# Nanobody mutants against urease subunit gamma

The target is urease subunit gamma: MNLTPREKDKLLISMAAMVARRRLERGVKLNYPEAIALISDFVVEGARDGRPVAELMEAGAHVIGRSQVMEGVAEMIHDVQVEATFPDGTKLVTVHEPIR

The starting nanobody, numbered sequentially along its chain: QLQLQESGPGLVKPSETLSLTCTVSGGSVLFGFLPAGWIRQPPGKGLEWIGHIAGLGIRVYNPSLENRVTISVDTSKNQFSLKLSSVTAADTAVYYCARGRGDDMRDYHRGQGTLVTVSS

The two are predicted to dock like this:
Amino acid sequence: MNLTPREKDKLLISMAAMVARRRLERGVKLNYPEAIALISDFVVEGARDGRPVAELMEAGAHVIGRSQVMEGVAEMIHDVQVEATFPDGTKLVTVHEPIR
Amino acid sequence: QLQLQESGPGLVKPSETLSLTCTVSGGSVLFGFLPAGWIRQPPGKGLEWIGHIAGLGIRVYNPSLENRVTISVDTSKNQFSLKLSSVTAADTAVYYCARGRGDDMRDYHRGQGTLVTVSS
């Protein structure tokens, strides 16, 4: 398989998000990189699905709650910015206070 | 093995922009979700994280600094950089670049650090 650097990064983020989701299903609290990966993957996949930026910005703040992350993680993440590819082009999506 | 080296001026005047570059060797600067970013230690104080970037343009900045911080990447040179605008004496610190190596926040490669002094 011959992937571009961006395609490799997307796959790595998707894999990390799948692992994070399985950990949540077992009641395991997420660490910082797991939380970032899960939020970022949500935005990337939503963009691929054609969901509008405004919807993803709002919905991205409801992917993970404060009780689902390790102590201190929510406070470390005030904004997450992700470059996501939509059907009509690549756009920057910012999720404000993603862990509430 | 992954190595990181900071470069940039050691003296910056107040109100100007602090600019540093980190050169990464032995691995890619971008590697999925793994953070590539900056940490600083003011004299006599603890470490303070500044922010990081990852693949797909992922960026997370320290909220106390986020209006003044820009982290960018040049994948062709395998480098990432820090720009901190409108500096004051409070920004005097040893600056380290760092890159995560696993899924633990404390498991990272760090450069030797470079002192940046903000002085008129």

All structures and binding outcomes here are computed, and none has been measured.

1. In the presence of V60H, predicted binding appears diminished. Binder Val60, in CDR2, lightly touches target Tyr32, Ile36, Met76, Asp79 and Val80. Histidine may be too large or polar for this mostly hydrophobic patch. The starting design remains the current lead.

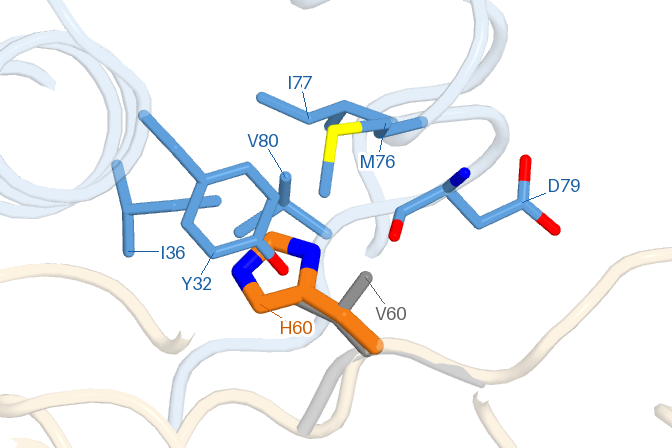
V60H (old side chain gray, new orange) is overlaid on the earlier pose, with target Tyr32, Ile36 and Met76 in blue. Each close-up shows one of several predicted models, with close polar atoms joined by dashes; the text counts only contacts that most of the models share.

2. Under R59T+V60I, modelled binding is worse. Binder Arg59 makes a backbone hydrogen bond with target Gln81 and a salt bridge with target Glu83. Threonine cannot supply that charge, and isoleucine adds bulk at position 60, so either mutation could be responsible.

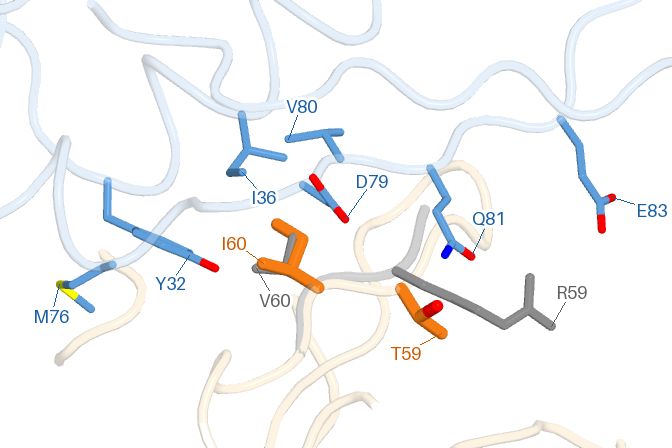
R59T+V60I is overlaid on the earlier pose near target Tyr32, Ile36, Gln81 and Glu83.

3. The L30Q mutant shows reduced predicted binding. Binder Leu30, in CDR1, only grazes target Asp9, and the mutant cannot be placed reliably on the target. The contacts do not explain the loss.

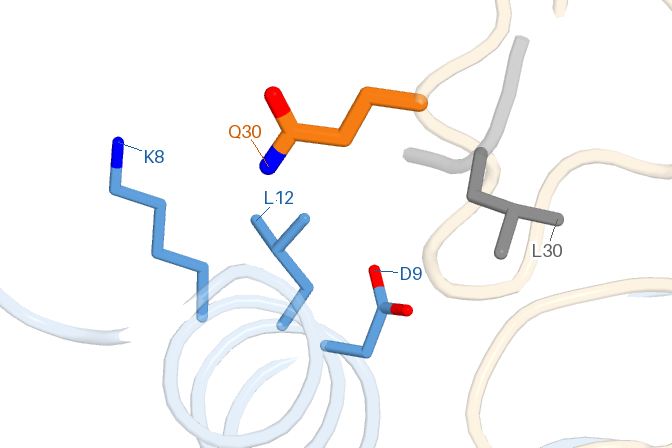
L30Q is shown with target Lys8, Asp9 and Leu12.

4. With L34I, computed binding goes down. Binder Leu34 has no consistent contact with the target, so the cause may be indirect, perhaps a change in the shape of CDR1.

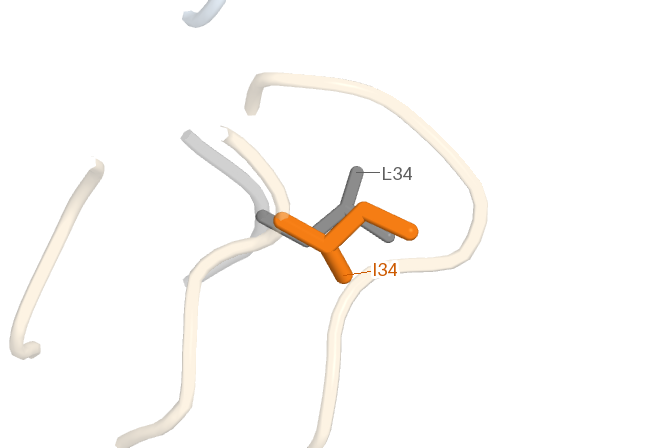
L34I is overlaid on the earlier pose, with no target residue close enough to draw.

5. Swap in G55I and the nanobody is predicted to bind more weakly. Binder Gly55, in CDR2, sits at the edge of contact with target Asp9 and Ile13. Isoleucine branches right beside the backbone and may fit this loop awkwardly, though there is no dependable pose to check.

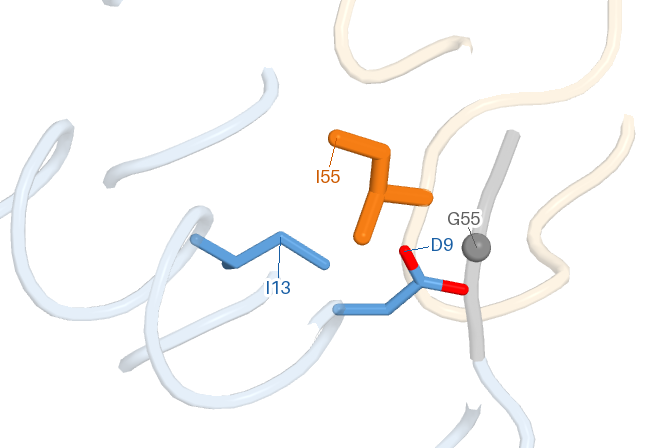
G55I is overlaid on the earlier pose beside target Asp9 and Ile13.

6. With L56S present, modelled binding appears weaker. Binder Leu56 rests against target Arg6, Lys10 and Ile13 and shares a backbone hydrogen bond with target Glu83. Serine could in principle keep that bond, but is probably too small and polar to replace the packing.

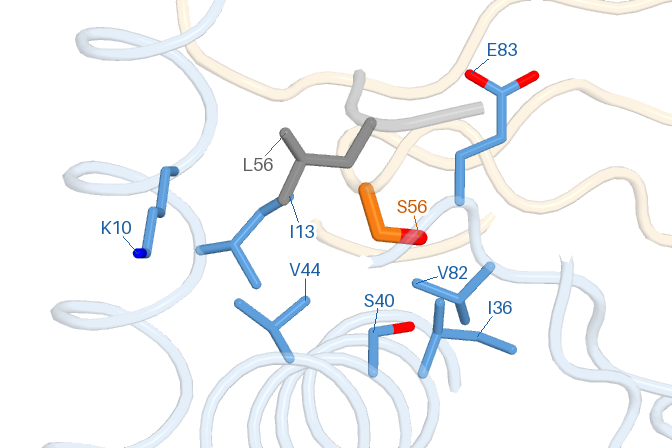
L56S is overlaid on the earlier pose near target Lys10, Ile13 and Glu83.

7. Under G57S, predicted binding is better, and this mutant becomes the current lead. Binder Gly57 only skims target Gln81, Val82 and Glu83. Serine hydrogen-bonds to target Asp9 through both side chain and backbone, and pairs with the backbone of target Glu83, plausibly tying CDR2 to a helix and a strand at once. Nearby, binder Leu56 trades target Lys10 for Pro5 and gains a backbone bond to target Asp9, while binder Gly32 loses one. Binder Phe33 takes over from Phe31 against target Leu12.

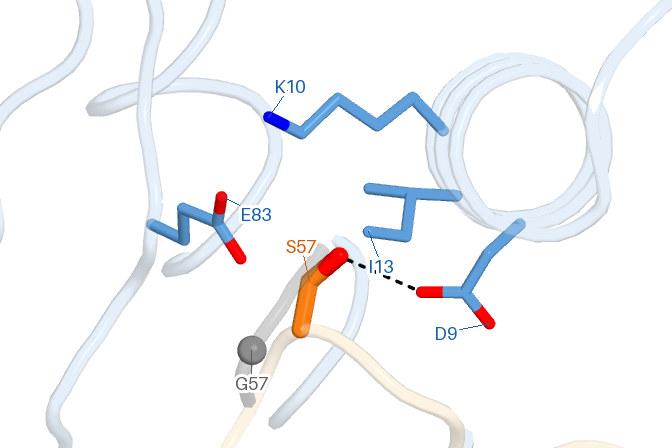
G57S is shown with target Asp9, Lys10, Ile13 and Glu83.

8. The I58Y mutant shows sharply reduced predicted binding. In the current lead, binder Ile58 nestles against target Ile13, Ile36 and Ser40, all in helices. A tyrosine ring is probably too large for that space.

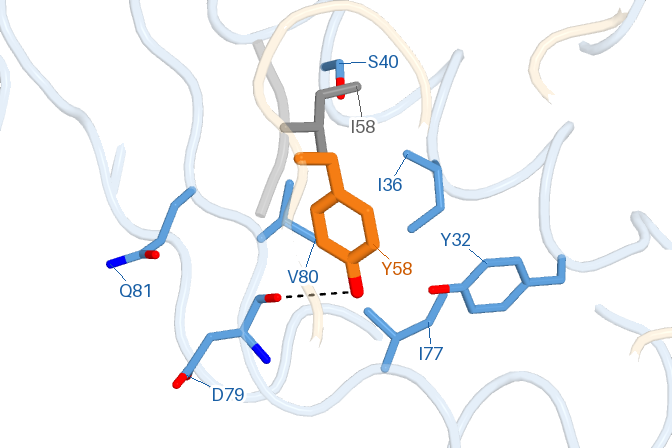
I58Y is shown with target Tyr32, Ile36, Ser40 and Val80.

9. With F33I, computed binding drops. The ring of binder Phe33, in CDR1, lies against target Leu12, Ile13 and Pro33. Isoleucine is also hydrophobic, which suggests that the ring's reach and flat shape matter here.

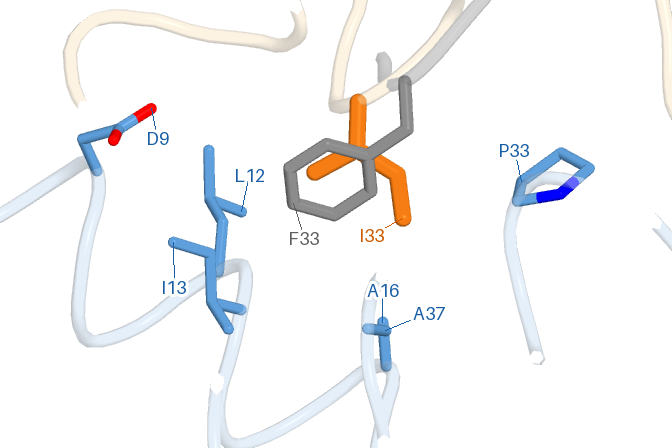
F33I is shown with target Leu12, Ile13, Ala16 and Pro33.

10. Swap in A54I and the expected result is a stronger binder, now the current lead. Binder Ala54 hardly reaches target Tyr32 and Ile36, whereas isoleucine packs against Ile36, probably filling a hydrophobic gap. Binder Pro35 and Asp103 lose their packing with target Tyr32 and Asn31, respectively. Binder Arg59 also no longer sits near target Arg6, which may ease repulsion.

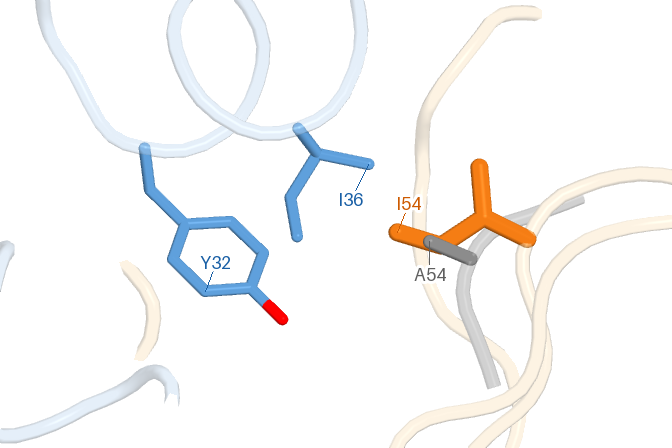
A54I is shown beside target Tyr32 and Ile36.

11. In the presence of G32I, predicted binding appears diminished. Binder Gly32 only brushes target Leu12, and isoleucine packs against it. However, binder Leu56 loses its packing with target Asp9, and binder Ser57 loses its backbone bond to the same residue. The CDR1 gain seems not to repay the CDR2 losses.

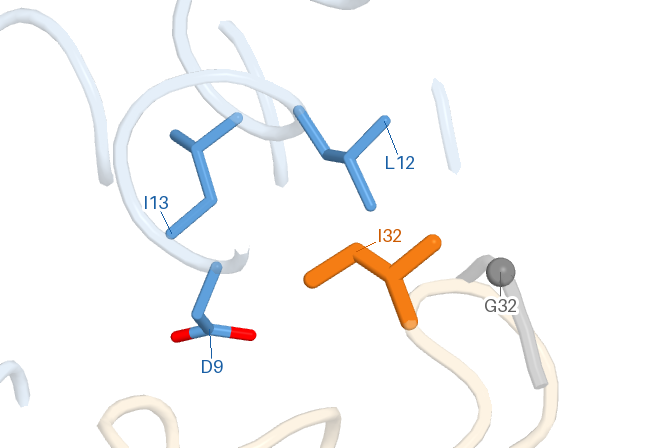
G32I is shown with target Asp9, Leu12 and Ile13.

12. Under F33H+V60A, modelled binding is far worse. Binder Phe33 now covers target Leu12, Ile13, Ala16, Pro33, Ile36 and Ala37, a nonpolar surface that probably suits histidine poorly. Alanine may also forfeit the light contacts of binder Val60, and the two effects cannot be separated.

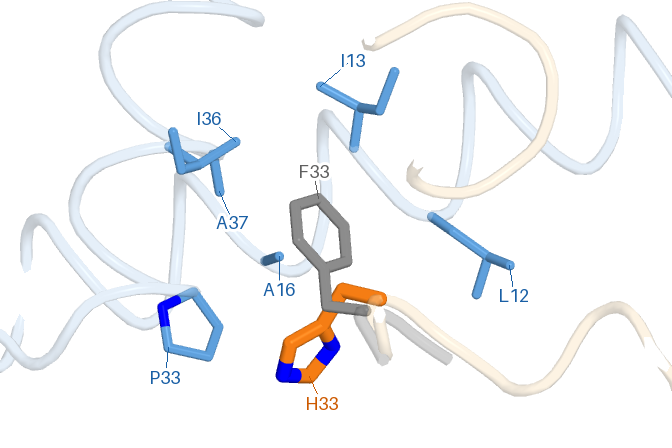
F33H is shown with target Leu12, Ile13, Pro33 and Ile36.

13. The G55L mutant shows improved predicted binding and becomes the current lead. Where glycine scarcely meets target Asp9, binder Leu55 packs against both Asp9 and Ile13. This apparently outweighs the loss of binder Ser57's hydrogen bonds to target Asp9. Leucine branches farther from the backbone than isoleucine, which may explain the contrast with G55I, although that mutant also lacked G57S and A54I.

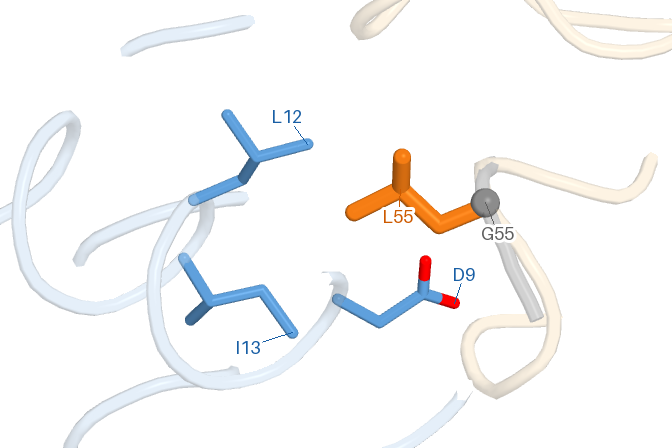
G55L is shown with target Asp9, Leu12 and Ile13.

14. With Y61M+M105W, computed binding goes up, and both mutations enter the current lead. Binder Met61 keeps tyrosine's backbone hydrogen bond with target Asp79 and adds packing against target Gln81. In CDR3, Trp105 retains methionine's contacts with target Tyr32 and Met76 and extends to Asn31 and Pro33. The extra packing at either position could account for the gain.

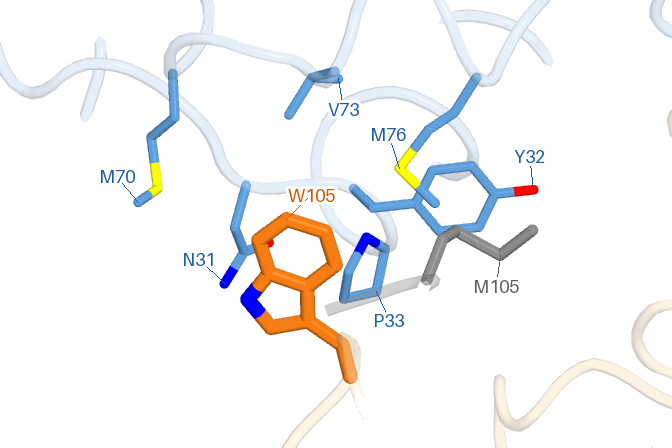
M105W is shown near target Asn31, Tyr32, Pro33 and Met76, with the old binder overlaid on the new pose.

15. Swap in W105P and the nanobody ends up a stronger predicted binder, replacing the current lead. Proline holds on to target Tyr32 and Met76 but gives up Asn31 and Pro33. Binder Asp103 now packs against that vacated pair and hydrogen-bonds to Asn31. The compact, rigid proline may make room for it or steady CDR3.

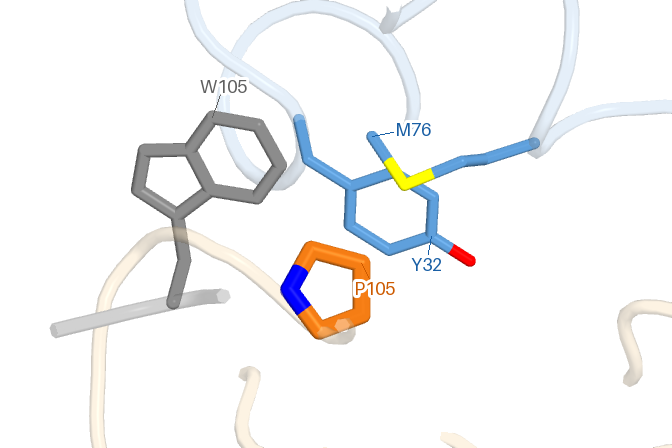
W105P is shown beside target Tyr32 and Met76, with the old binder overlaid on the new pose.

16. In the presence of F33M+I58E, modelled binding appears greatly diminished. Binder Phe33 and Ile58 both press against target Ile13 and Ile36. Methionine removes the ring, and glutamate brings a charge to a largely nonpolar site. Both are plausible causes, but no trustworthy pose emerges to tell them apart.

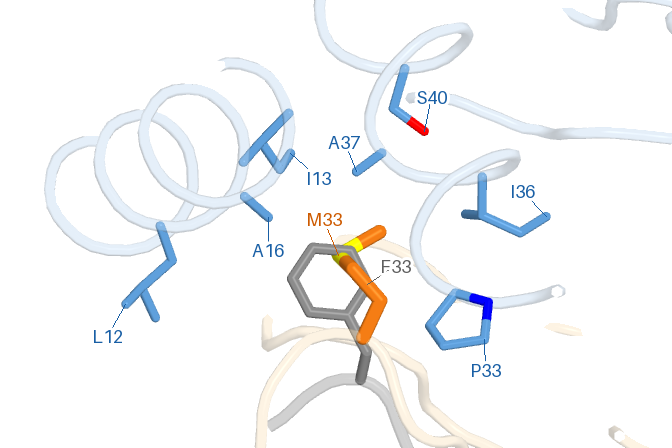
F33M is shown with target Leu12, Ile13, Pro33 and Ile36.

17. Under F33K+I58H, predicted binding is much worse. The same two hydrophobic binder residues give way to a charged lysine and a polar histidine. Burying these against the target's helices would probably cost favorable interactions with water, though each mutation's share is unknown.

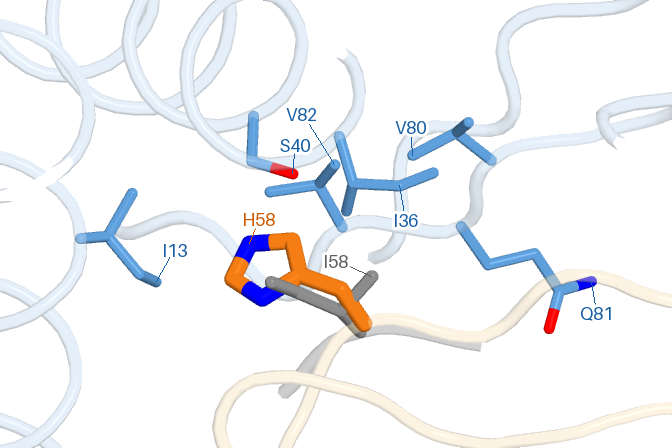
I58H is shown with target Ile13, Ile36, Ser40 and Val82.

The best design overall is mutant 15, which carries A54I+G55L+G57S+Y61M+M105P relative to the start. It is predicted to bind far better than the starting nanobody, with a confidently modelled interface.

Its sequence: QLQLQESGPGLVKPSETLSLTCTVSGGSVLFGFLPAGWIRQPPGKGLEWIGHIILLSIRVMNPSLENRVTISVDTSKNQFSLKLSSVTAADTAVYYCARGRGDDPRDYHRGQGTLVTVSS

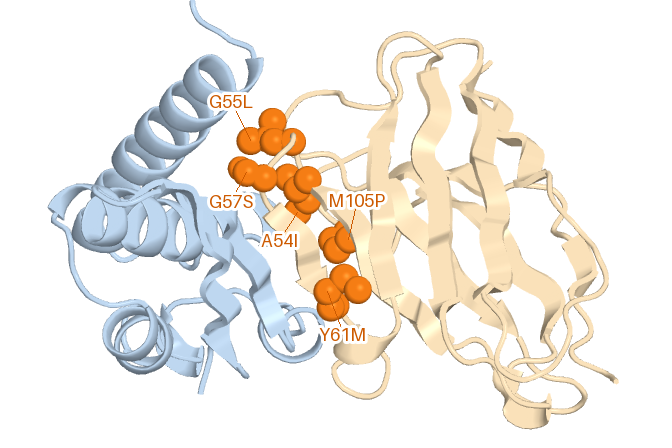
The final complex shows the target in pale blue and the binder in pale orange, with side chains that differ from the start as orange spheres.

Against this target's helices, the predictions favor hydrophobic side chains of the appropriate shape. Binder Phe33 spreads an aromatic ring from target Leu12 and Ile13 across to Pro33 and Ile36, and binder Ile58 fits against target Ile13, Ile36 and Ser40. Isoleucine at binder position 54 and leucine at 55 extend that packing to either helix.

Along the target's strand, they favor backbone pairing: binder Ser57, Arg59 and Met61 bond to target Glu83, Gln81 and Asp79, respectively. Around target Tyr32, the favored design has a hydrogen bond from binder His52 and a compact Pro105, while binder Asp103 engages target Asn31.

The predictions disfavor isoleucine at binder position 33, tyrosine at 58 and serine at 56, and the double mutants that put polar or charged residues at 33 or 58 fare especially badly. Binder Leu30, Gly32, Leu34 and Val60 seem best left alone despite their sparse contacts, since every mutant that changes one is predicted to bind worse.